# KhpA: three binder helices and a hydrophobic patch

The residue to keep in view at this site is an isoleucine. It sits on a helix of KhpA, a bacterial RNA-binding protein, and it offers a binder nothing but hydrocarbon surface.

Target, KhpA: MKELVEKIVQALVDYPEEVRVREIEGPRTNIVEIRVSKPDIGKLIGRAGKNISALRIIVAGAGKGRRYMVEVVEEDRPLSQERQSQEDRNQETD

Starting binder, a minibinder of 85 residues: SSPEERRAEADLERATELFVEPDARGGGTPLGVRILAALAGDDEASLKRFLREATEPVVKDALRNVIERYRAYVAEMEEAEEEAQ

Predicted starting complex, target first:
């Protein structure tokens, strides 16, 4: 499931190299955690949540024998990235 | 794990491979990406076309499940909209 989700999400976002997908196996439910760069969160979710809803439908359809919970996890550390840029040099390019 | 669970995992792995590989029919765009675009755009006609064009049984089965869940999702959204009126 991880590879499927990762490939699809990479096609949705502007920074595919920042996509992280983690699959956590549980007894009855597998959790698929998706991390993207902060500018790409809106692209992953999509207008009116249409992209994330579509992704959940694909996961449920392809993973027929198992229950999957798909979660978008926000990054909590934009300051560490900003601070690192200031420490070496301020050369952030959007 | 049971033999049924191992077979389901193998089917998932095979469907994943076929969903993520470049697909000449979509100009190189993987089938899984085209399915997402069709779902997000409420384009059931494209989903049915993808099902007709699929040759691998595991892909057809996955697409049938996707279409069924999409229809359930649409029905749920229509119910929620009616209750909000």
């Amino acid at each position: 499931m991880k590879e499927l989700v990762e490939k699809i999400v990479q096609a949705l976002v502007d920074y595919p190299e920042e996509v992280r997908v983690r699959e956590i196996e549980g007894p009855r439910t597998n959790i698929v955690e998706i991390r993207v760069s902060k500018p790409d969160i809106g692209k992953l979710i999509g207008r009116a949540g249409k992209n994330i809803s579509a992704l959940r439908i694909i996961v449920a359809g392809a993973g027929k024998g198992r229950r999957y919970m798909v979660e978008v996890v926000e990054e909590d550390r934009p300051l560490s990235q900003e601070r690192q840029s200031q420490e070496d040099r301020n050369q952030e390019t959007d | 794990s049971s033999p049924e669970e191992r077979r389901a995992e193998a089917d998932l792995e095979r469907a994943t491979e076929l969903f993520v590989e470049p697909d000449a029919r979509g100009g190189g765009t993987p089938l899984g990406v085209r399915i997402l675009a069709a779902l997000a755009g409420d384009d059931e006609a494209s989903l049915k076309r993808f099902l007709r064009e699929a040759t691998e049984p595991v892909v057809k089965d996955a697409l049938r499940n996707v279409i069924e869940r999409y229809r359930a999702y649409v029905a749920e959204m229509e119910e929620a909209e009616e209750e909000a009126q």

That isoleucine was the target's I58. Around it lay I8, L12, A54, L55 and I57, all hydrophobic, while K50 and K64 brought positive charge nearby. Everything said here about binding, structures and outcomes alike, was inferred by computation and not observed in an experiment.

In the starting model, three binder helices covered the site. Helix 1 placed L12, T16, F19 and V20 along the target's first residues. Helix 2 set L36 and L39 into the hydrophobic patch. Helix 4 brought N65, R69, Y70 and Y73 across G61, A60, I57 and S53. Two binder aspartates, D42 and D61, paired with K50 and K64.

## Helices 2 and 4 across the patch

The first step was L39K, on helix 2. Binding to the target under this substitution was predicted to be impaired, and by a large margin. The leucine had rested on the target's A54, I57 and I58. The lysine was given no placement the model could stand behind. A likely reason is that a charged side chain is a poor match for so hydrophobic a surface. The template stayed as it was.

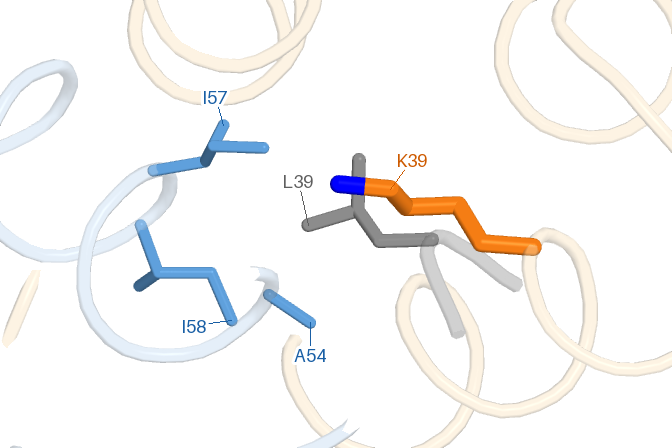
Close-up of L39K, old side chain gray and new one orange, with the target's A54, I57 and I58 in blue. Here and below, any dashes link polar atoms that lie close in one sampled model; some don't hold up in repeat predictions, and the text doesn't count them.

The second step moved to helix 4, with R69E. Introducing it into the binder left predicted affinity about the same, even though the charge was reversed. Arginine had touched the target's A60, and so did glutamate. Nearby, the binder's V66 picked up a contact with I58. Our inference is that contact with a small alanine does not depend much on the sign of the charge beside it. The substitution was not carried forward.

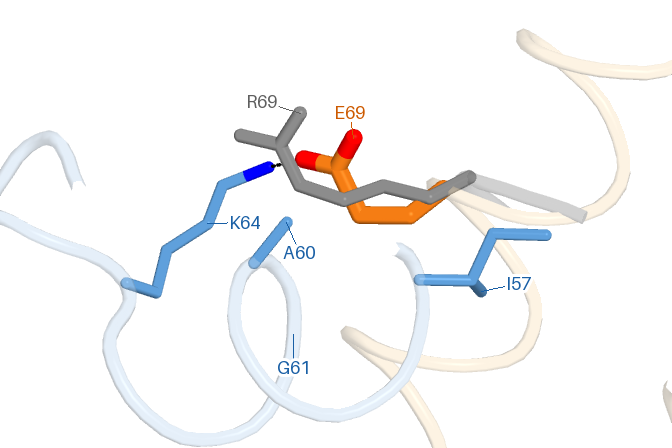
Close-up of R69E, with the target's I57, A60, G61 and K64.

The third step paired R69Y with Y70I, its neighbor on helix 4. It was binding to the target that was assessed, and this variant was predicted to bind far less strongly than the template. Before, R69 had met A60 and Y70 had met I57. Afterwards, neither new side chain had a reliable position. The pair brought in one aromatic ring and removed another, and with both changed at once the blame cannot be divided. The template was kept.

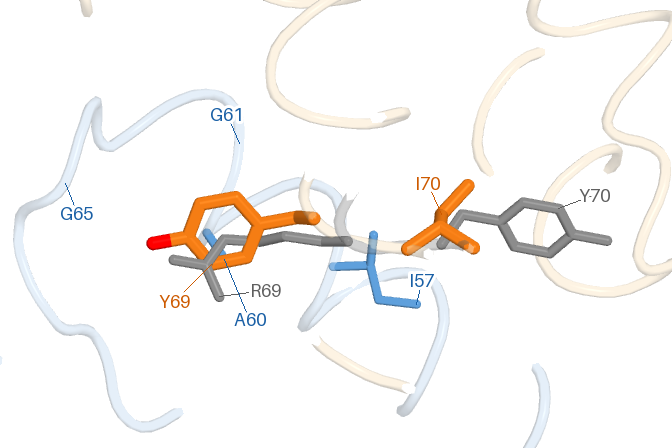
Close-up of R69Y and Y70I, with the target's I57, A60, G61 and G65.

## Helix 1 and the start of helix 4

The fourth step joined T16H on helix 1 to A62F on helix 4. For this variant, the predicted strength of binding grew. The histidine touched E3 and L4 of the target, just as the threonine had. The change was larger at binder position 62, where alanine had only grazed G61 and A62 of the target, while phenylalanine lay against both and reached I58. The binder's F19 also gained I8 and I58, although V20, V33 and I35 each gave up a contact. A large hydrophobic ring probably suits this surface, but this step alone could not separate the two substitutions. Both were carried into the new template.

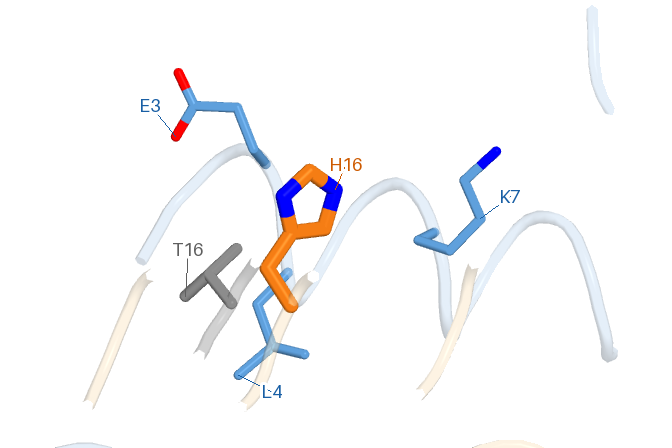
Close-up of T16H, with the target's E3, L4 and K7.

The fifth step was F19M, on helix 1. A note on this one: it was predicted to weaken affinity for the target. Phenylalanine had touched L4, K7, I8 and I58, and methionine kept only L4. Contacts gained by V33, I35 and L36 did not make up the difference. Presumably the slimmer side chain covered less of the surface that the ring had filled. F19 stayed.

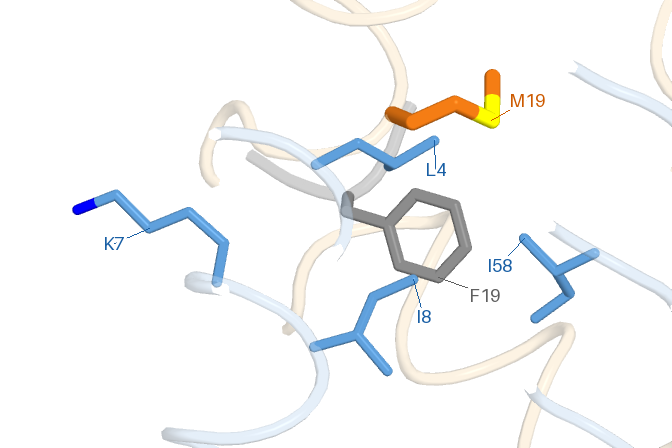
Close-up of F19M, with the target's L4, K7, I8 and I58.

The sixth step combined D61Q and F62H, side by side on helix 4. Binding under this pair was predicted to be strongly impaired. D61 had been only in slight contact with K64, and glutamine had no lasting contact at all. Histidine at 62 held on to the target's A62 and met K64, but lost I58 and G61. One substitution removed a negative charge near a lysine, and the other put a more polar ring where a hydrophobic one had been. Either could have hurt, so the cause stays open. Neither was kept.

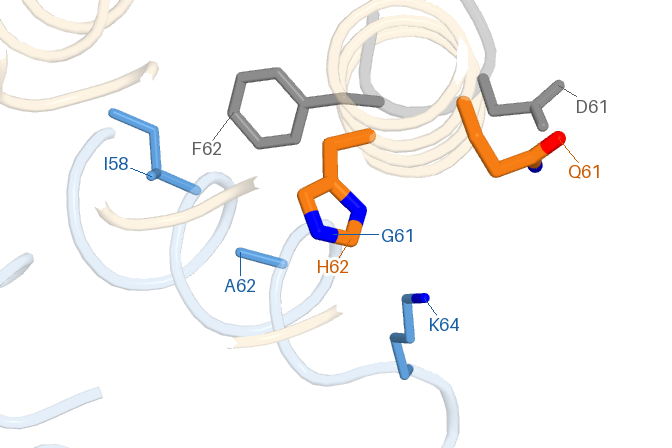
Close-up of F62H and D61Q, with the target's I58, G61, A62 and K64.

The seventh step placed D11E and A15K together on helix 1. Introducing them into the binder greatly decreased its predicted affinity. D11 had formed a salt bridge with K64 of the target. Glutamate carries the same charge on a longer side chain, yet it found no steady partner. K15, where alanine had made only light contact with L4 and A62, now hydrogen-bonded to the backbone of A62. The lost salt bridge may account for part of the drop, though the lysine could have contributed too. The template did not change.

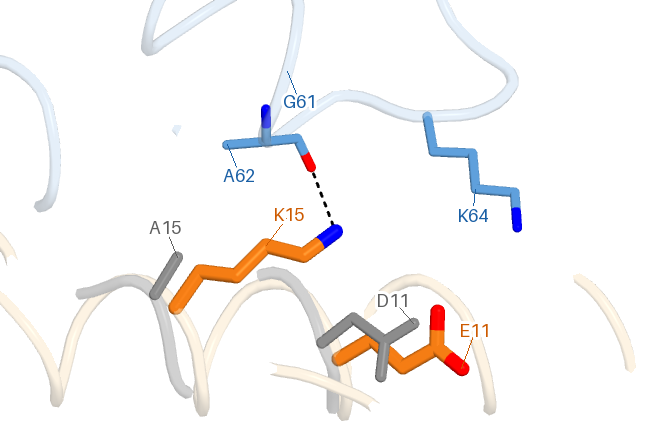
Close-up of A15K and D11E, with the target's G61, A62 and K64.

## Helices 2 and 4 revisited

The eighth step returned to helix 2 with L39Y. When its binding was assessed, the variant was predicted to bind far less strongly than the template. The leucine's contacts with A54, I57 and I58 gave way to a tyrosine the model could not place with confidence. Tyrosine is both larger and more polar than leucine, and either property may have been unwelcome. L39 remained.

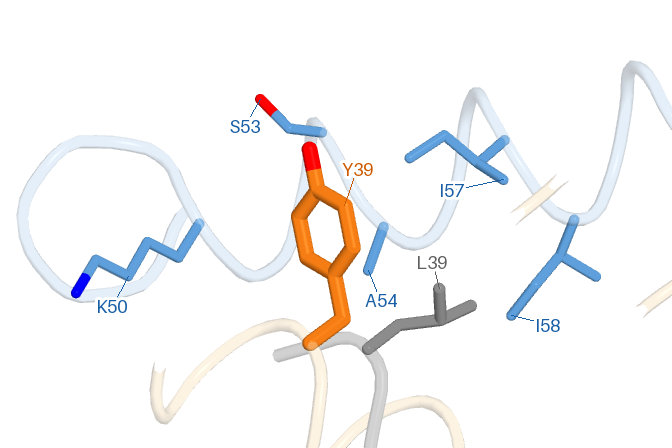
Close-up of L39Y, with the target's K50, S53, A54, I57 and I58.

The ninth step made two leucines on helix 4, R69L and Y73L. For this variant, the predicted strength of binding shrank sharply. L69 still touched A60. L73 still touched I57, but the tyrosine's hydrogen bond to S53 was gone, along with its packing there. Leucine has no polar group to offer a serine, which may be part of the answer, but the two changes were never tested apart. Neither went forward.

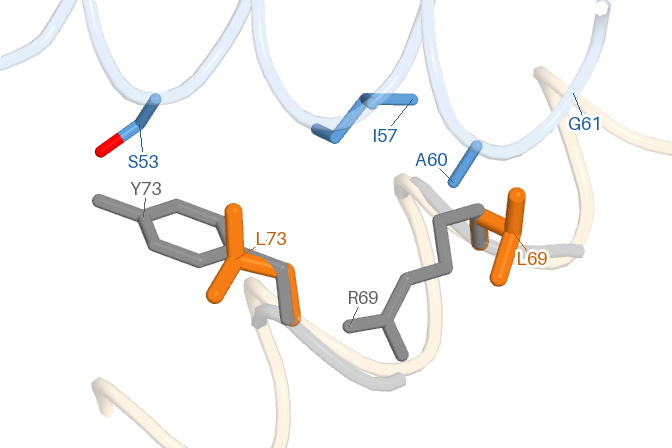
Close-up of R69L and Y73L, with the target's S53, I57, A60 and G61.

The tenth step was F62Y, again on helix 4. The note here: it was predicted to weaken affinity for the target by a wide margin. The ring kept its contacts with the target's G61 and A62 but lost I58. In effect the substitution added one hydroxyl, and a polar group probably fits badly beside that isoleucine. F62 stayed.

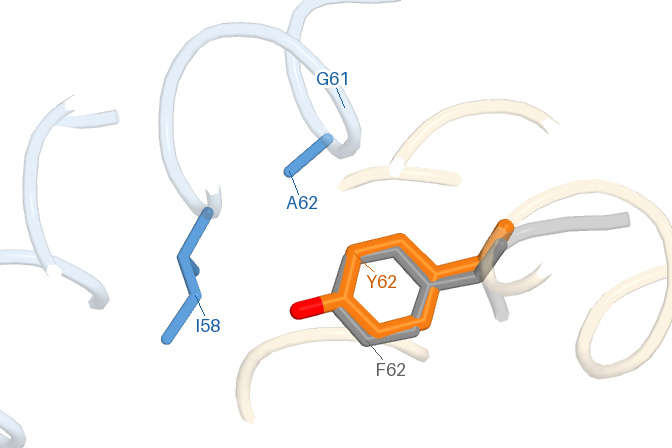
Close-up of F62Y, with the target's I58, G61 and A62.

The eleventh step was A15G, on helix 1. Binding under it was predicted to be impaired, though less drastically. Alanine had given light contact to L4 and A62, and glycine, with no side chain, gave none that lasted. The neighbors shifted as well: H16 gained M1 and a hydrogen bond to the backbone of A62 but lost E3, while L12 lost M1 and F19 lost I8. Even a small methyl group may be worth having here. The alanine was retained.

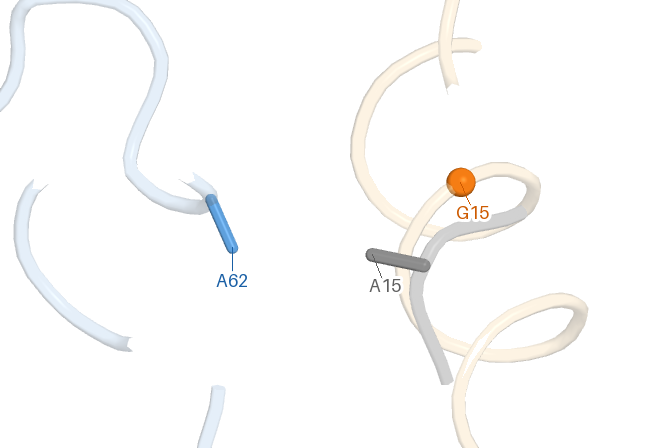
Close-up of A15G, with the target's A62.

The twelfth step tried R69E once more, now in the newer template. Introducing it again left predicted affinity about the same. Glutamate touched A60 as arginine had. With the same result in two templates, charge at this position seems to matter little. The arginine stayed.

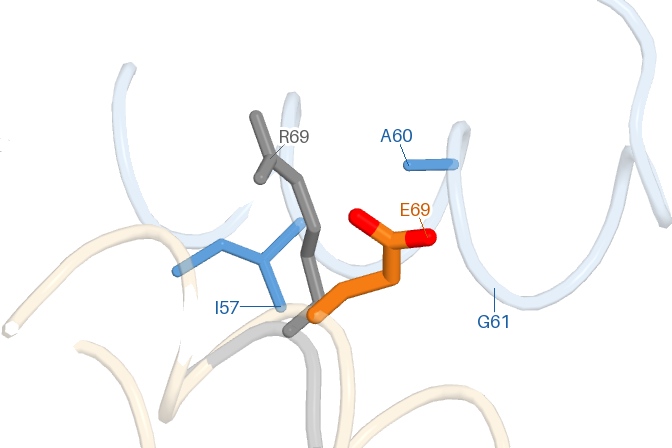
Close-up of R69E, with the target's I57, A60 and G61.

The thirteenth step was A40F, on helix 2. Assessed for binding, the variant was predicted to be far weaker than the template. The alanine had brushed K50, N51 and A54, and the phenylalanine pressed on L12, N51 and A54 of the target. Meanwhile the binder's L36 lost its own contacts with L12 and I58. The likely reason is bulk, with the new ring taking up room that L36 had been using. A40 was kept.

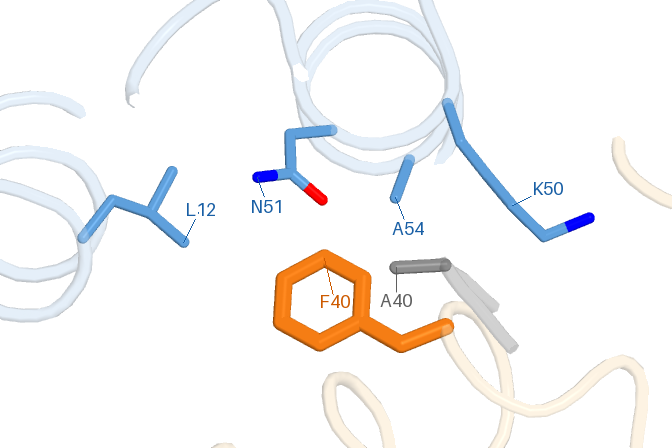
Close-up of A40F, with the target's L12, K50, N51 and A54.

## Helix 1 along the target's first residues

The fourteenth step was L12Y, on helix 1. For this variant, the predicted strength of binding shrank greatly. Leucine had rested on M1 and A62 of the target. Tyrosine gained hydrogen bonds to the backbone of M1 and K2 and touched M1 and L4, but left A62. Those contacts do not explain so large a loss, though the added size and polarity are possible causes. L12 remained.

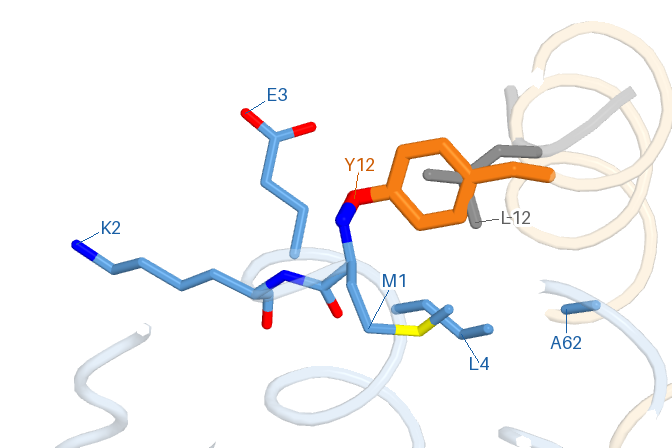
Close-up of L12Y, with the target's M1, K2, E3, L4 and A62.

The fifteenth step was H16T, also on helix 1. The note for this one: it was predicted to improve affinity for the target. Both residues touched E3 and L4, so the direct contacts explain little. Elsewhere, L12 gained L4 and A40 gained K50. Perhaps the smaller threonine simply sat more easily among its neighbors. It entered the template.

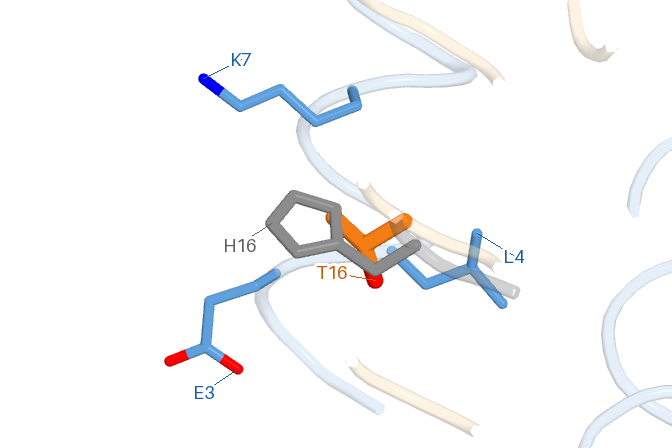
Close-up of H16T, with the target's E3, L4 and K7.

The sixteenth step paired F19Y on helix 1 with V66D on helix 4. Binding under the pair was predicted to be strongly impaired. Y19 kept L4 but lost I8 and I58, and F62 lost I58 too. D66 made the same slight contacts as valine had, with I57, I58 and G61. A new salt bridge from D61 to K64 did not rescue the variant. Both substitutions added polarity near hydrophobic residues, and their effects cannot be told apart. The template held.

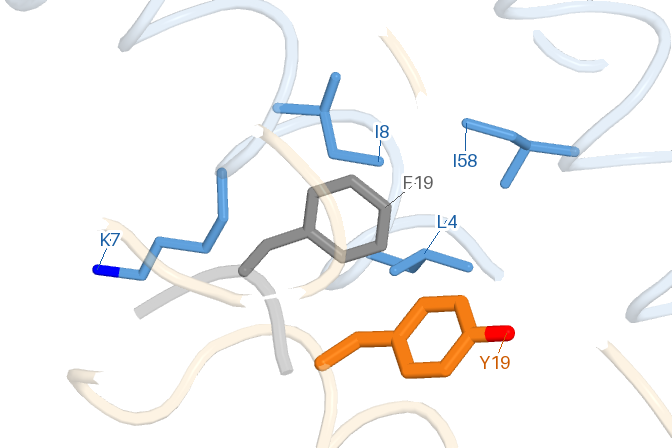
Close-up of F19Y, with the target's L4, K7, I8 and I58.

The seventeenth step was L12A, on helix 1. Introducing it into the binder greatly decreased its predicted affinity. Leucine had met M1 and L4, and alanine met nothing steadily. F19 also lost I8 and I58, while V33, I35 and L36 each gained a contact. Alanine is probably too small to cover this surface. L12 was kept.

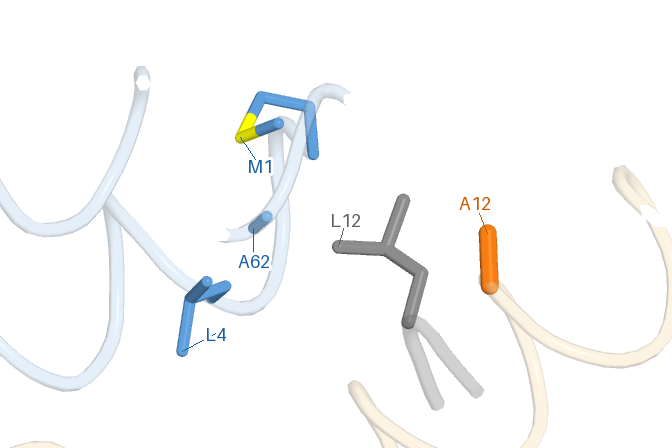
Close-up of L12A, with the target's M1, L4 and A62.

## The whole interface, and what it asks for

The best design was therefore the template left by the H16T step. Since position 16 had returned to threonine, it differed from the starting binder only by A62F, and it was predicted to bind far more strongly.

Final binder: SSPEERRAEADLERATELFVEPDARGGGTPLGVRILAALAGDDEASLKRFLREATEPVVKDFLRNVIERYRAYVAEMEEAEEEAQ

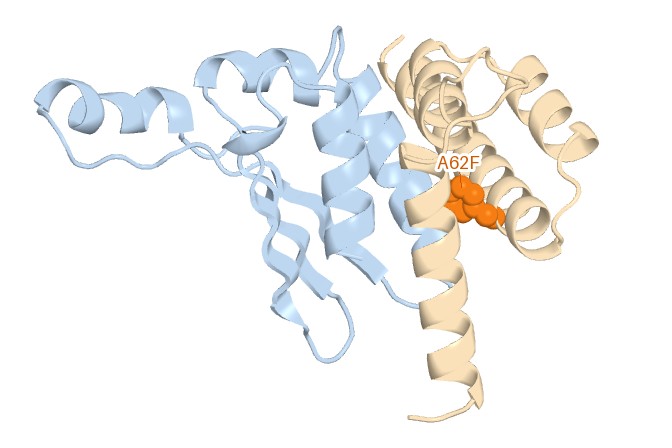
The whole final complex, target in pale blue and binder in pale orange, with the side chain that differs from the start as orange spheres.

The predictions favor a binder that meets I58 and its neighbors with hydrophobic side chains of the right size. At position 62 they favored phenylalanine: alanine was too small to reach I58, and tyrosine did much worse. Histidine there also fared badly, but only alongside D61Q. Position 39 favored leucine over both lysine and tyrosine. Position 12 favored leucine over a larger, more polar tyrosine and a smaller alanine. At 19, phenylalanine was favored over methionine, and probably over tyrosine, which was tried only together with V66D.

Small residues had their place too. Alanine was favored at 40 over phenylalanine and at 15 over glycine, while threonine at 16 was favored over histidine. Position 69 accepted either charge, so it seems a poor place to look for large gains.

Some lessons stay tentative. Keeping D11 near K64, and Y70 and Y73 over I57 and S53, looks sensible, but those positions changed only in company. N65, with its hydrogen bond to the backbone of G61, and D42, paired with K50, were never varied. What the predictions advise most clearly is to avoid polar or charged groups against the isoleucine patch, and to avoid extra bulk where helix 2 already sits close.